The surface our binder covers is a stretch of helix, loop and strand where exposed hydrophobic side chains lie among charged ones. It belongs to the endonuclease domain of replication-associated protein A from maize streak virus, and the binder is an antibody Fv. Every structure and binding outcome here comes from computation, with nothing measured.

The target: SHRNANTFLTYPKCPENPEIACQMIWELVVRWIPKYILCAREAHKDGSLHLHALLQTEKPVRISDSRFFDINGFHPNIQSAKSVNRVRDYILKEPLAVFERGTF

The starting design: VH: QVQLVQSGAEVKKPGSSVKVSCKASGYTFTDGLISWVRQAPGQGLEYLGIIVPKNGSTNYNEKFKGRVTITADKSTSTAYMELSSLRSEDTAVYYCARLPVPDDEGNYNIMVWGQGTMVTVSS VL: DVVMTQSPLSLPVTLGQPASISCRSSQSLLLVDGDSALYWFQQRPGQSPRRLIYEASNRDSGVPDRFSGSGSGTDFTLKISRVEAEDVGVYYCMQFLRFPITFGQGTKLEIK

Predicted structure:
Amino acid sequence: SHRNANTFLTYPKCPENPEIACQMIWELVVRWIPKYILCAREAHKDGSLHLHALLQTEKPVRISDSRFFDINGFHPNIQSAKSVNRVRDYILKEPLAVFERGTF
Amino acid sequence: QVQLVQSGAEVKKPGSSVKVSCKASGYTFTDGLISWVRQAPGQGLEYLGIIVPKNGSTNYNEKFKGRVTITADKSTSTAYMELSSLRSEDTAVYYCARLPVPDDEGNYNIMVWGQGTMVTVSS
Amino acid sequence: DVVMTQSPLSLPVTLGQPASISCRSSQSLLLVDGDSALYWFQQRPGQSPRRLIYEASNRDSGVPDRFSGSGSGTDFTLKISRVEAEDVGVYYCMQFLRFPITFGQGTKLEIK
Repeated sequence: SHRNANTFLTYPKCPENPEIACQMIWELVVRWIPKYILCAREAHKDGSLHLHALLQTEKPVRISDSRFFDINGFHPNIQSAKSVNRVRDYILKEPLAVFERGTF
Repeated sequence: QVQLVQSGAEVKKPGSSVKVSCKASGYTFTDGLISWVRQAPGQGLEYLGIIVPKNGSTNYNEKFKGRVTITADKSTSTAYMELSSLRSEDTAVYYCARLPVPDDEGNYNIMVWGQGTMVTVSS
Repeated sequence: DVVMTQSPLSLPVTLGQPASISCRSSQSLLLVDGDSALYWFQQRPGQSPRRLIYEASNRDSGVPDRFSGSGSGTDFTLKISRVEAEDVGVYYCMQFLRFPITFGQGTKLEIK
């Protein structure tokens, strides 16, 4: 379960384009009024592609289904972003591709 | 009082478009979501799409992909729904509805429906 | 899409008797705090729909005590403890957790 206005998503072995991923995630949370999303693709140590997303909504996302944030069959780790600035800095450190939407 | 007032009934020919307005009053227009739903004569309710007036985000029912456009004008507190390439099957009453945004504790503001707009598509 | 299935679709009821309408979703509507993203609407003849119940069990302001909602996850029920003449109309369940927003087929309540 997850109850937070600031969501950090990690999709291991996910080849999705960050812009497409942002669009899919944004649409999942429309009822909580999405405010900002950042998606970045990165290479993991094993050479696989990972996707990270930081999502902010006006109201806390309230879900119990661990599959709620699945996009195209890719299942993420869902975490609360305790420090949105640190999470954003982490995502932006060495990305291969980045997409942002909205206002941080 | 929270109120949604829609534009008047329309009679359209197949192949044309219709644009229905939905004017909100009695609340801050950017607090909430505006959904569009239709009801063919004697039938149930069918979702068309939704807009977040605060940032313009939309979602459309795939059934109407490419034919429906939903917009919002914050300066006039008015949402619009345009349906193109009309066919006789599009004859229905079209409703706008304000959907509340849940707060941290799941509270909801009052949900309001517009009075409906009859759109008749016939030759 | 989340499919919402109502039963019965036609519900003739004697005045003063209870009525019960079932709604089932093809996917769980469960929220984090035990509530569900399930809503009940009443549409009287010739009128716009009116919300009765939000998040499965919460009565909207101005809705009489004889209406109650129950259920969680995938199975939901709207009950009217004593049907009155003004209750005639069509009742819909709706989910608003996943897009597209989807409705049940409607249950037409009539007085016998």

Binder residues carry H: or L: for the heavy or light chain, and target residues have no prefix. Numbering runs sequentially along each chain. We compare each variant with the reference, the best design so far, beginning with the starting design.

H:Val52 to Gln, together with L:Phe99 to Leu, scores above the reference. Both positions keep their partners: H:52, in CDR-H2, rests against Ile33, and L:99, in CDR-L3, against Val30. Around them, H:Leu33 reaches Val30, L:Leu31 meets Trp32 and H:Asp104 trades its earlier contacts for a salt bridge to Lys59, while H:Asn55 loses a hydrogen bond. The gain may come from this wider resettling. Both substitutions are carried forward.

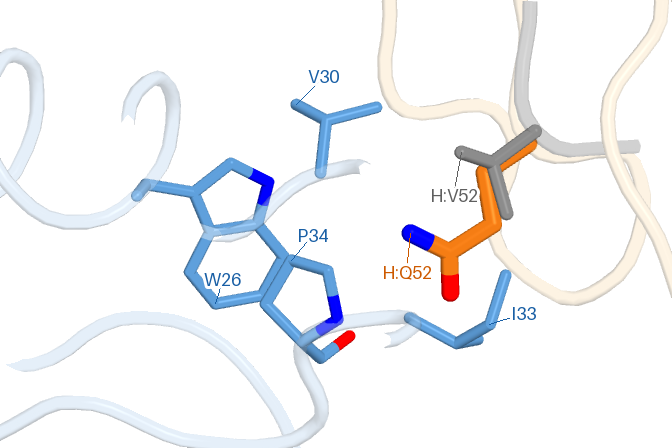
H:Val52 to Gln beside Trp26, Val30, Ile33 and Pro34, with the old side chain gray, the new one orange and target residues blue. Here and below, any dashes link polar atoms that lie close in one sampled model; a bond that most other predictions lack is treated as absent in the text.

With H:Gln52 to Arg and L:Phe96 to Gly, computed binding goes down sharply. In the reference, L:Phe96 of CDR-L3 lies against Arg31 and hydrogen-bonds to it through its backbone. Glycine removes the ring and may loosen the loop, but the variant cannot be placed reliably, so the cause stays open.

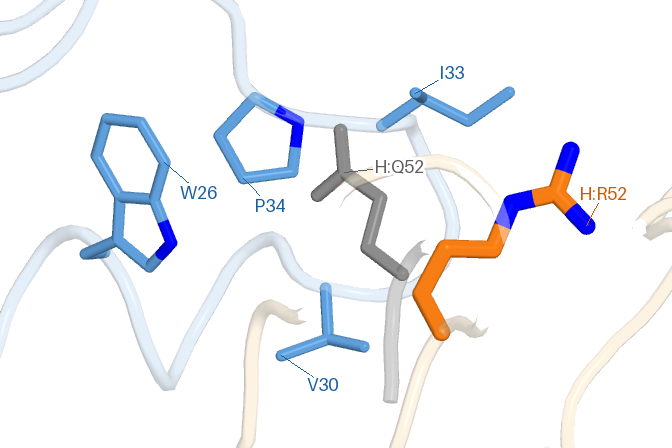
H:Gln52 to Arg, with Trp26, Val30, Ile33 and Pro34.

H:Gly106 to Glu with L:Phe96 to Arg scores far below the reference. Again, no dependable complex emerges. H:Gly106, in CDR-H3, has no lasting contact to lose, whereas L:96 gives up its ring and would put a positive charge beside Arg31, making it the likelier cause.

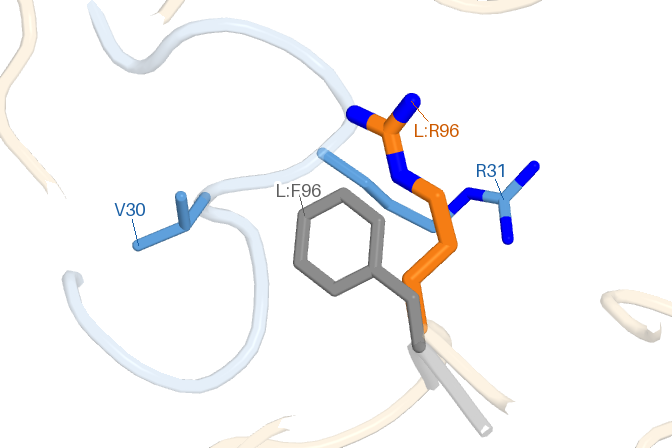
L:Phe96 to Arg, with Val30 and Arg31.

The pairing of H:Lys54 to Tyr and L:Ala37 to Glu is predicted to be very harmful. Tyrosine cannot keep the CDR-H2 salt bridge to Glu58, and glutamate may crowd the spot where the small CDR-L1 alanine grazes Arg31. Both ideas are inferences, since the variant's placement is uncertain.

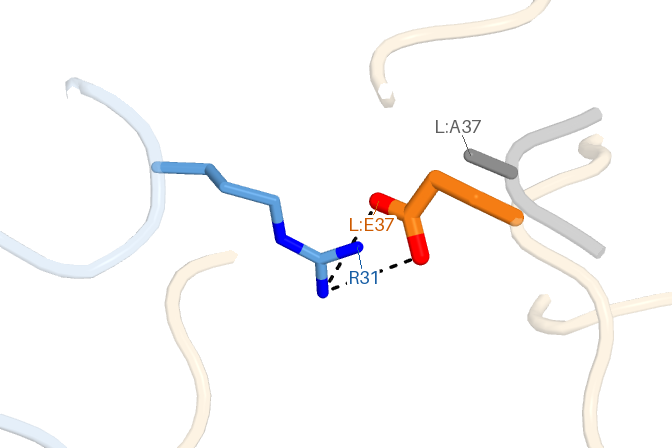
L:Ala37 to Glu, with Arg31.

H:Tyr108 to Thr plus L:Leu99 to Lys underperforms badly in silico. The lysine leaves Val30 for a salt bridge with Glu27, H:108 in CDR-H3 loses its faint contact with Arg31, and H:Asp104 parts from Lys59. An exposed ion pair, competing with water, may be poor payment for hydrophobic packing.

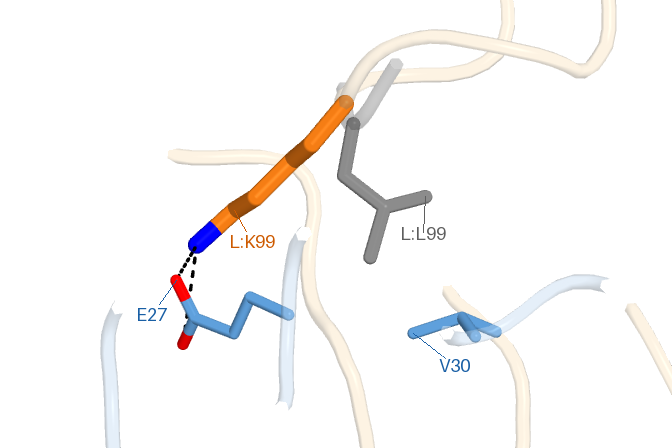
L:Leu99 to Lys, with Glu27 and Val30.

Computed binding goes far down with H:Gln52 to Phe and L:Leu97 to Trp. The larger rings keep the same partners, Ile33 and Phe68 respectively, although neighbouring L:Arg98 comes away from Phe68. Crowding is possible, but the contacts hardly explain so large a drop.

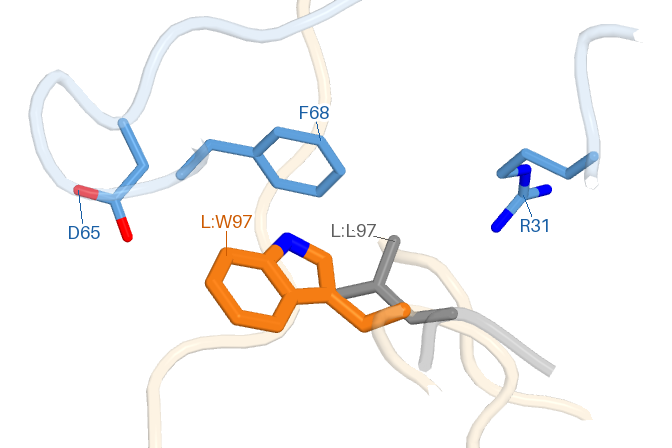
L:Leu97 to Trp, with Arg31, Asp65 and Phe68.

Two CDR-H2 substitutions, H:Ile50 to Glu and H:Lys54 to Asn, score far below the reference. Packing against Val30 and the salt bridge to Glu58 both dwindle to glancing contacts. The binder shifts, losing links to Trp26, Lys59 and Phe68. Putting a charge beside a hydrophobic residue while removing a well-matched charge probably unseats the loop.

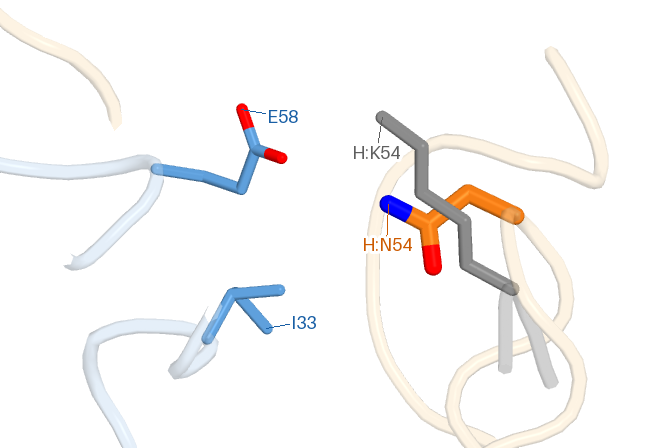
H:Lys54 to Asn, with Ile33 and Glu58.

H:Asn59 to Lys with H:Pro102 to Lys is predicted to be strongly harmful. H:59 turns a marginal contact with Glu27 into a salt bridge. But in CDR-H3, where proline only skims Arg31, Trp32 and Lys59, the new lysine sits close to positive Arg62, and H:Asp104 loses its bridge. Repulsion plausibly outweighs the gain.

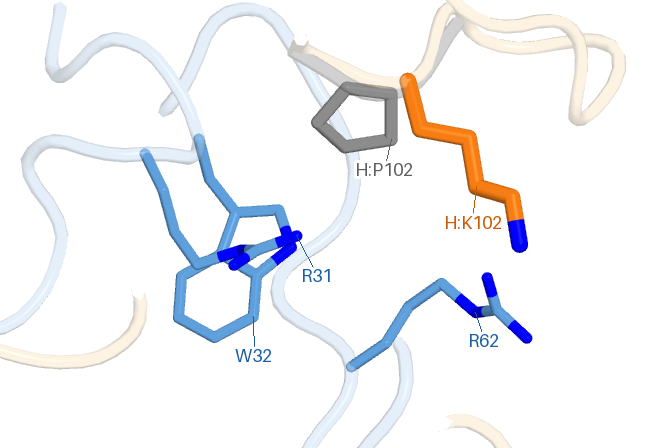
H:Pro102 to Lys, with Arg31, Trp32 and Arg62.

On its own, H:Pro102 to Glu is predicted to be harmless, scoring about level with the reference. The glutamate lies against Arg62 and makes a backbone hydrogen bond to Lys59. Proline thus appears dispensable, and this basic neighbourhood seems to tolerate an acid. The added contacts bring no clear benefit, however, and the reference stays.

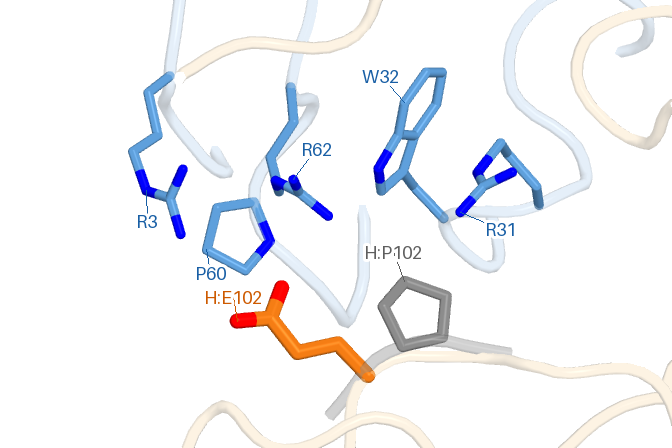
H:Pro102 to Glu, with Arg3, Arg31, Trp32, Pro60 and Arg62.

The variant with H:Gln52 to Arg and L:Ala37 to Thr greatly underperforms in silico. Arginine keeps Ile33, hydrogen-bonds to the Pro34 backbone and pairs with Glu58, while threonine meets Arg31 more fully than alanine does. These contacts look favorable and leave the result unexplained.

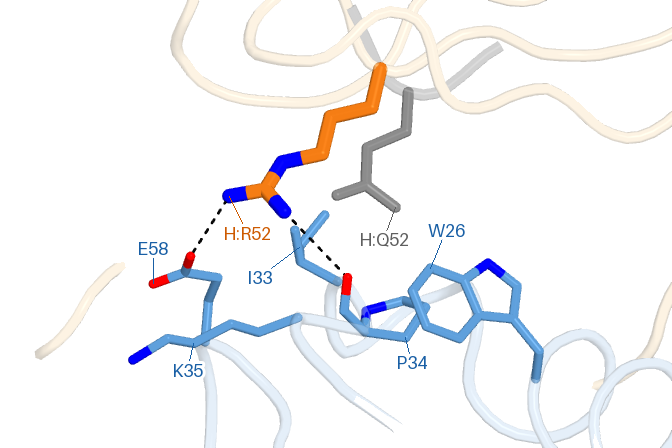
H:Gln52 to Arg, with Trp26, Ile33, Pro34, Lys35 and Glu58.

With H:Ser57 to Tyr, computed binding goes up. This CDR-H2 serine touches Trp26 and hydrogen-bonds to it and to Arg101. Tyrosine gives up those bonds and spreads its ring over Trp26 and Val30, while H:Gln52 leaves Ile33 to hydrogen-bond with Trp26. Here one substitution earns the credit, probably by covering more hydrophobic surface while a neighbour takes over the polar role. This variant becomes the reference.

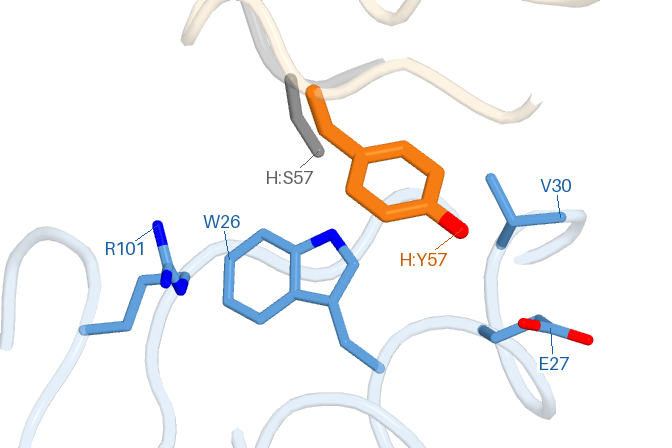
H:Ser57 to Tyr, with Trp26, Glu27, Val30 and Arg101.

In CDR-H3, H:Asp104 to Trp and H:Tyr108 to Asp together score below the new reference. Tryptophan exchanges the Lys59 salt bridge for packing against Arg3 and Arg62, and H:108 no longer brushes Arg31. The new packing apparently falls short of repaying those losses.

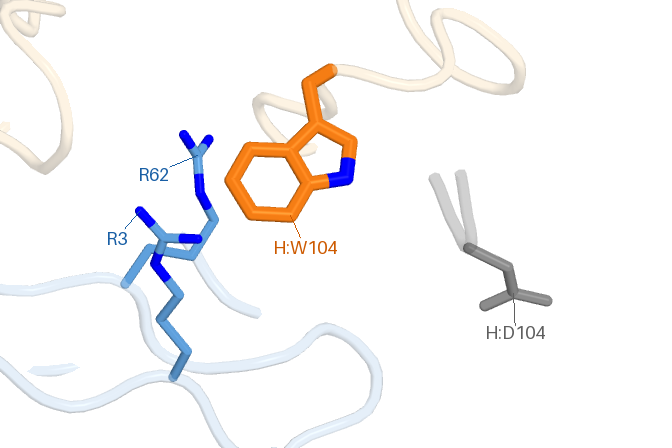
H:Asp104 to Trp, with Arg3 and Arg62, the old binder overlaid on the new pose.

H:Gln52 to Glu with H:Tyr57 to Ser is predicted to be very harmful. Serine regains its hydrogen bonds, but the ring over Val30 is gone. Glutamate merely rests against Pro34, whereas the reference glutamine hydrogen-bonds to that residue's backbone and to Trp26. An amide can donate a hydrogen bond to a backbone carbonyl and a carboxylate cannot, which may add to the cost of losing tyrosine.

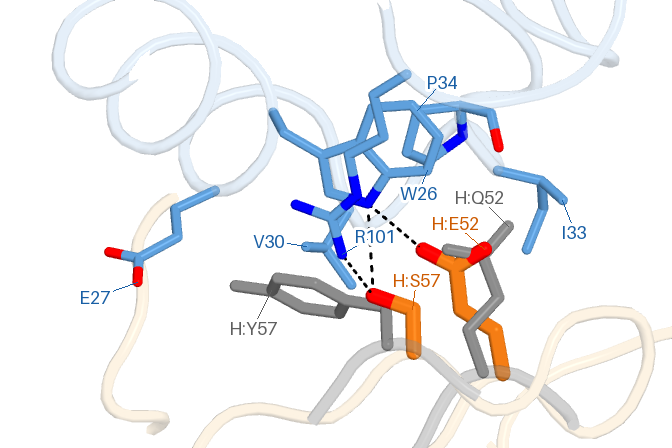
H:Gln52 to Glu and H:Tyr57 to Ser, with Trp26, Val30, Pro34 and Arg101.

For H:Gln52 to Arg plus H:Tyr108 to Arg, computed binding goes down steeply. H:Arg52 reaches Ile33 and Glu58 at the expense of glutamine's hydrogen bonds, and H:108 drifts from Arg31. H:Leu33 and L:Phe96 both lift off Val30, suggesting a poorer fit over the hydrophobic patch.

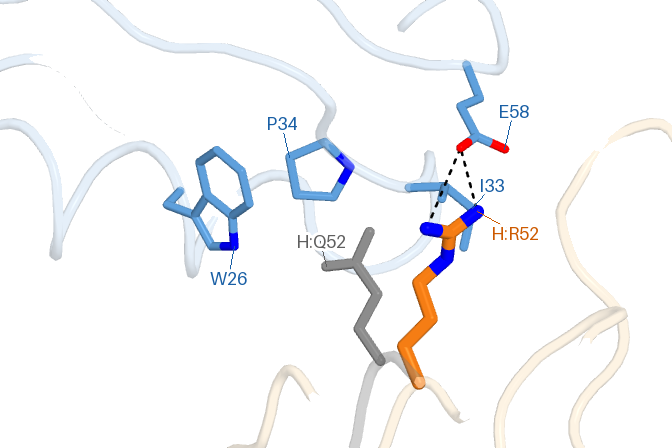
H:Gln52 to Arg, with Trp26, Ile33, Pro34 and Glu58.

L:Val32 to Ser with L:Phe96 to Gly scores far below the reference. The CDR-L1 valine normally nestles among Arg3, Arg62, Ile63 and Ser64, and the phenylalanine covers Val30 and Arg31. No trustworthy arrangement is found for the variant, perhaps because both loops lose nonpolar bulk at once.

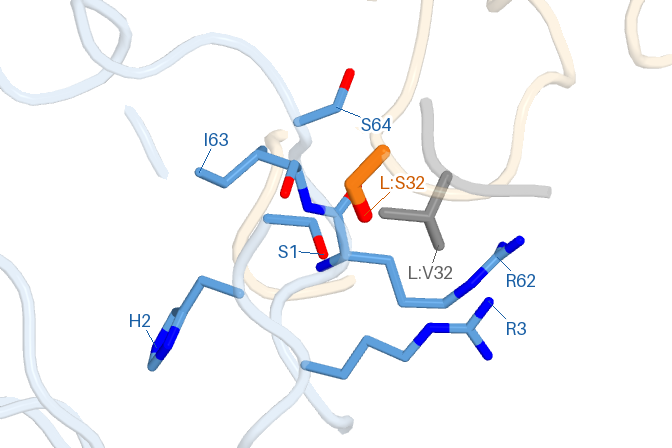
L:Val32 to Ser, with Arg3, Arg62, Ile63 and Ser64, the variant overlaid on the earlier design's pose.

Together, L:Leu97 to Gln and L:Leu99 to Phe underperform severely in silico. In the reference, the first leucine meets Phe68 and the second Glu27 and Val30; the variant has no reliable placement. Since the starting design docks with L:Phe99, suspicion leans toward the polar glutamine, though neither substitution is isolated.

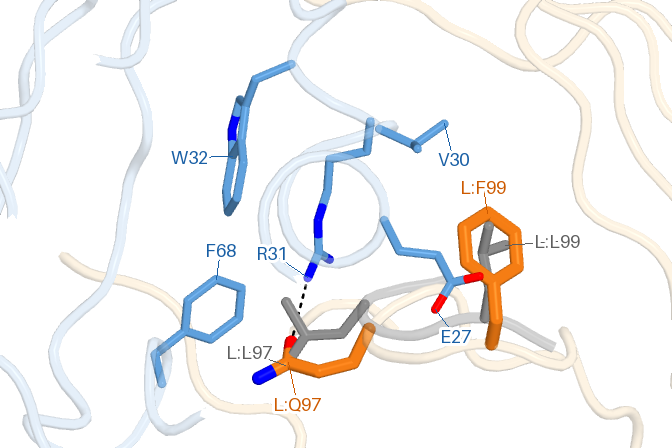
L:Leu97 to Gln and L:Leu99 to Phe, with Glu27, Val30 and Phe68.

H:Met111 to Asp with L:Asp33 to Glu is predicted to be helpful. H:111, in CDR-H3, makes no persistent target contact before or after, and L:33, in CDR-L1, actually loses a salt bridge to Arg3. Elsewhere, H:Ile50 settles against Val30 and L:Leu31 gains a backbone-to-backbone hydrogen bond with Ser64. The benefit may be indirect, since the substituted residues' own contacts do not explain it. Both substitutions join the reference.

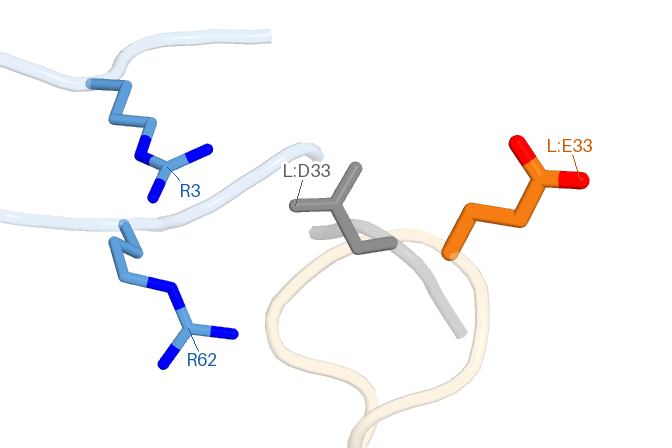
L:Asp33 to Glu, with Arg3 and Arg62.

With H:Gly32 to Ala and H:Gln52 to Gly, computed binding goes down a long way. H:32, in CDR-H1, just grazes Ile33 either way. Glycine at H:52 forfeits the hydrogen bonds to Trp26 and Pro34, and nearby packing against Ile33 and Val30 thins. H:Asn55 picks up the Pro34 backbone, but that is seemingly too little.

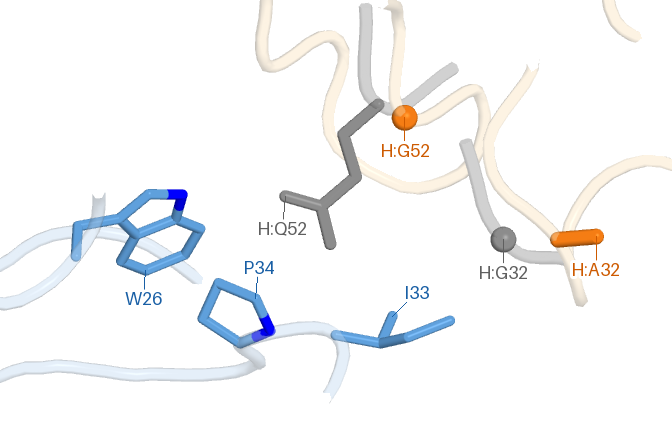
H:Gln52 to Gly and H:Gly32 to Ala, with Trp26, Ile33 and Pro34.

The best design therefore carries H:Val52 to Gln, H:Ser57 to Tyr, H:Met111 to Asp, L:Asp33 to Glu and L:Phe99 to Leu. It scores far above the start, with a confidently predicted interface.

Its sequence: VH: QVQLVQSGAEVKKPGSSVKVSCKASGYTFTDGLISWVRQAPGQGLEYLGIIQPKNGYTNYNEKFKGRVTITADKSTSTAYMELSSLRSEDTAVYYCARLPVPDDEGNYNIDVWGQGTMVTVSS VL: DVVMTQSPLSLPVTLGQPASISCRSSQSLLLVEGDSALYWFQQRPGQSPRRLIYEASNRDSGVPDRFSGSGSGTDFTLKISRVEAEDVGVYYCMQFLRLPITFGQGTKLEIK

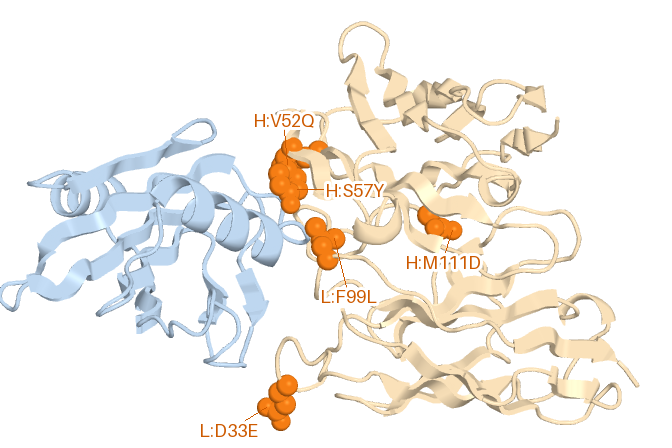
The whole final complex, with the target pale blue, the binder pale orange and side chains that differ from the start as orange spheres.

So what does this target want? The predictions favor hydrophobic cover over Trp26, Val30 and Ile33, supplied by H:Tyr57, H:Leu33, H:Ile50, H:Val101 and L:Leu99, with the tyrosine the only gain shown in isolation. Beside it they favor a neutral amide, H:Gln52, bonding to Trp26 and the Pro34 backbone. In the light chain, they favor an aromatic L:Phe96 against Arg31, a leucine at L:97 against Phe68, and nonpolar L:Leu31 and L:Val32 along Arg62 to Ser64. Matched charges surround these contacts: H:Lys54 with Glu58, H:Asp104 with Lys59, and L:Asp35 and L:Glu55 with Arg62.

The warnings come from paired substitutions, so they are less certain. The predictions disfavor replacing H:Gln52 or L:Phe96, placing charges against Val30, bringing a positive side chain near Arg62, and trading established packing for an extra salt bridge.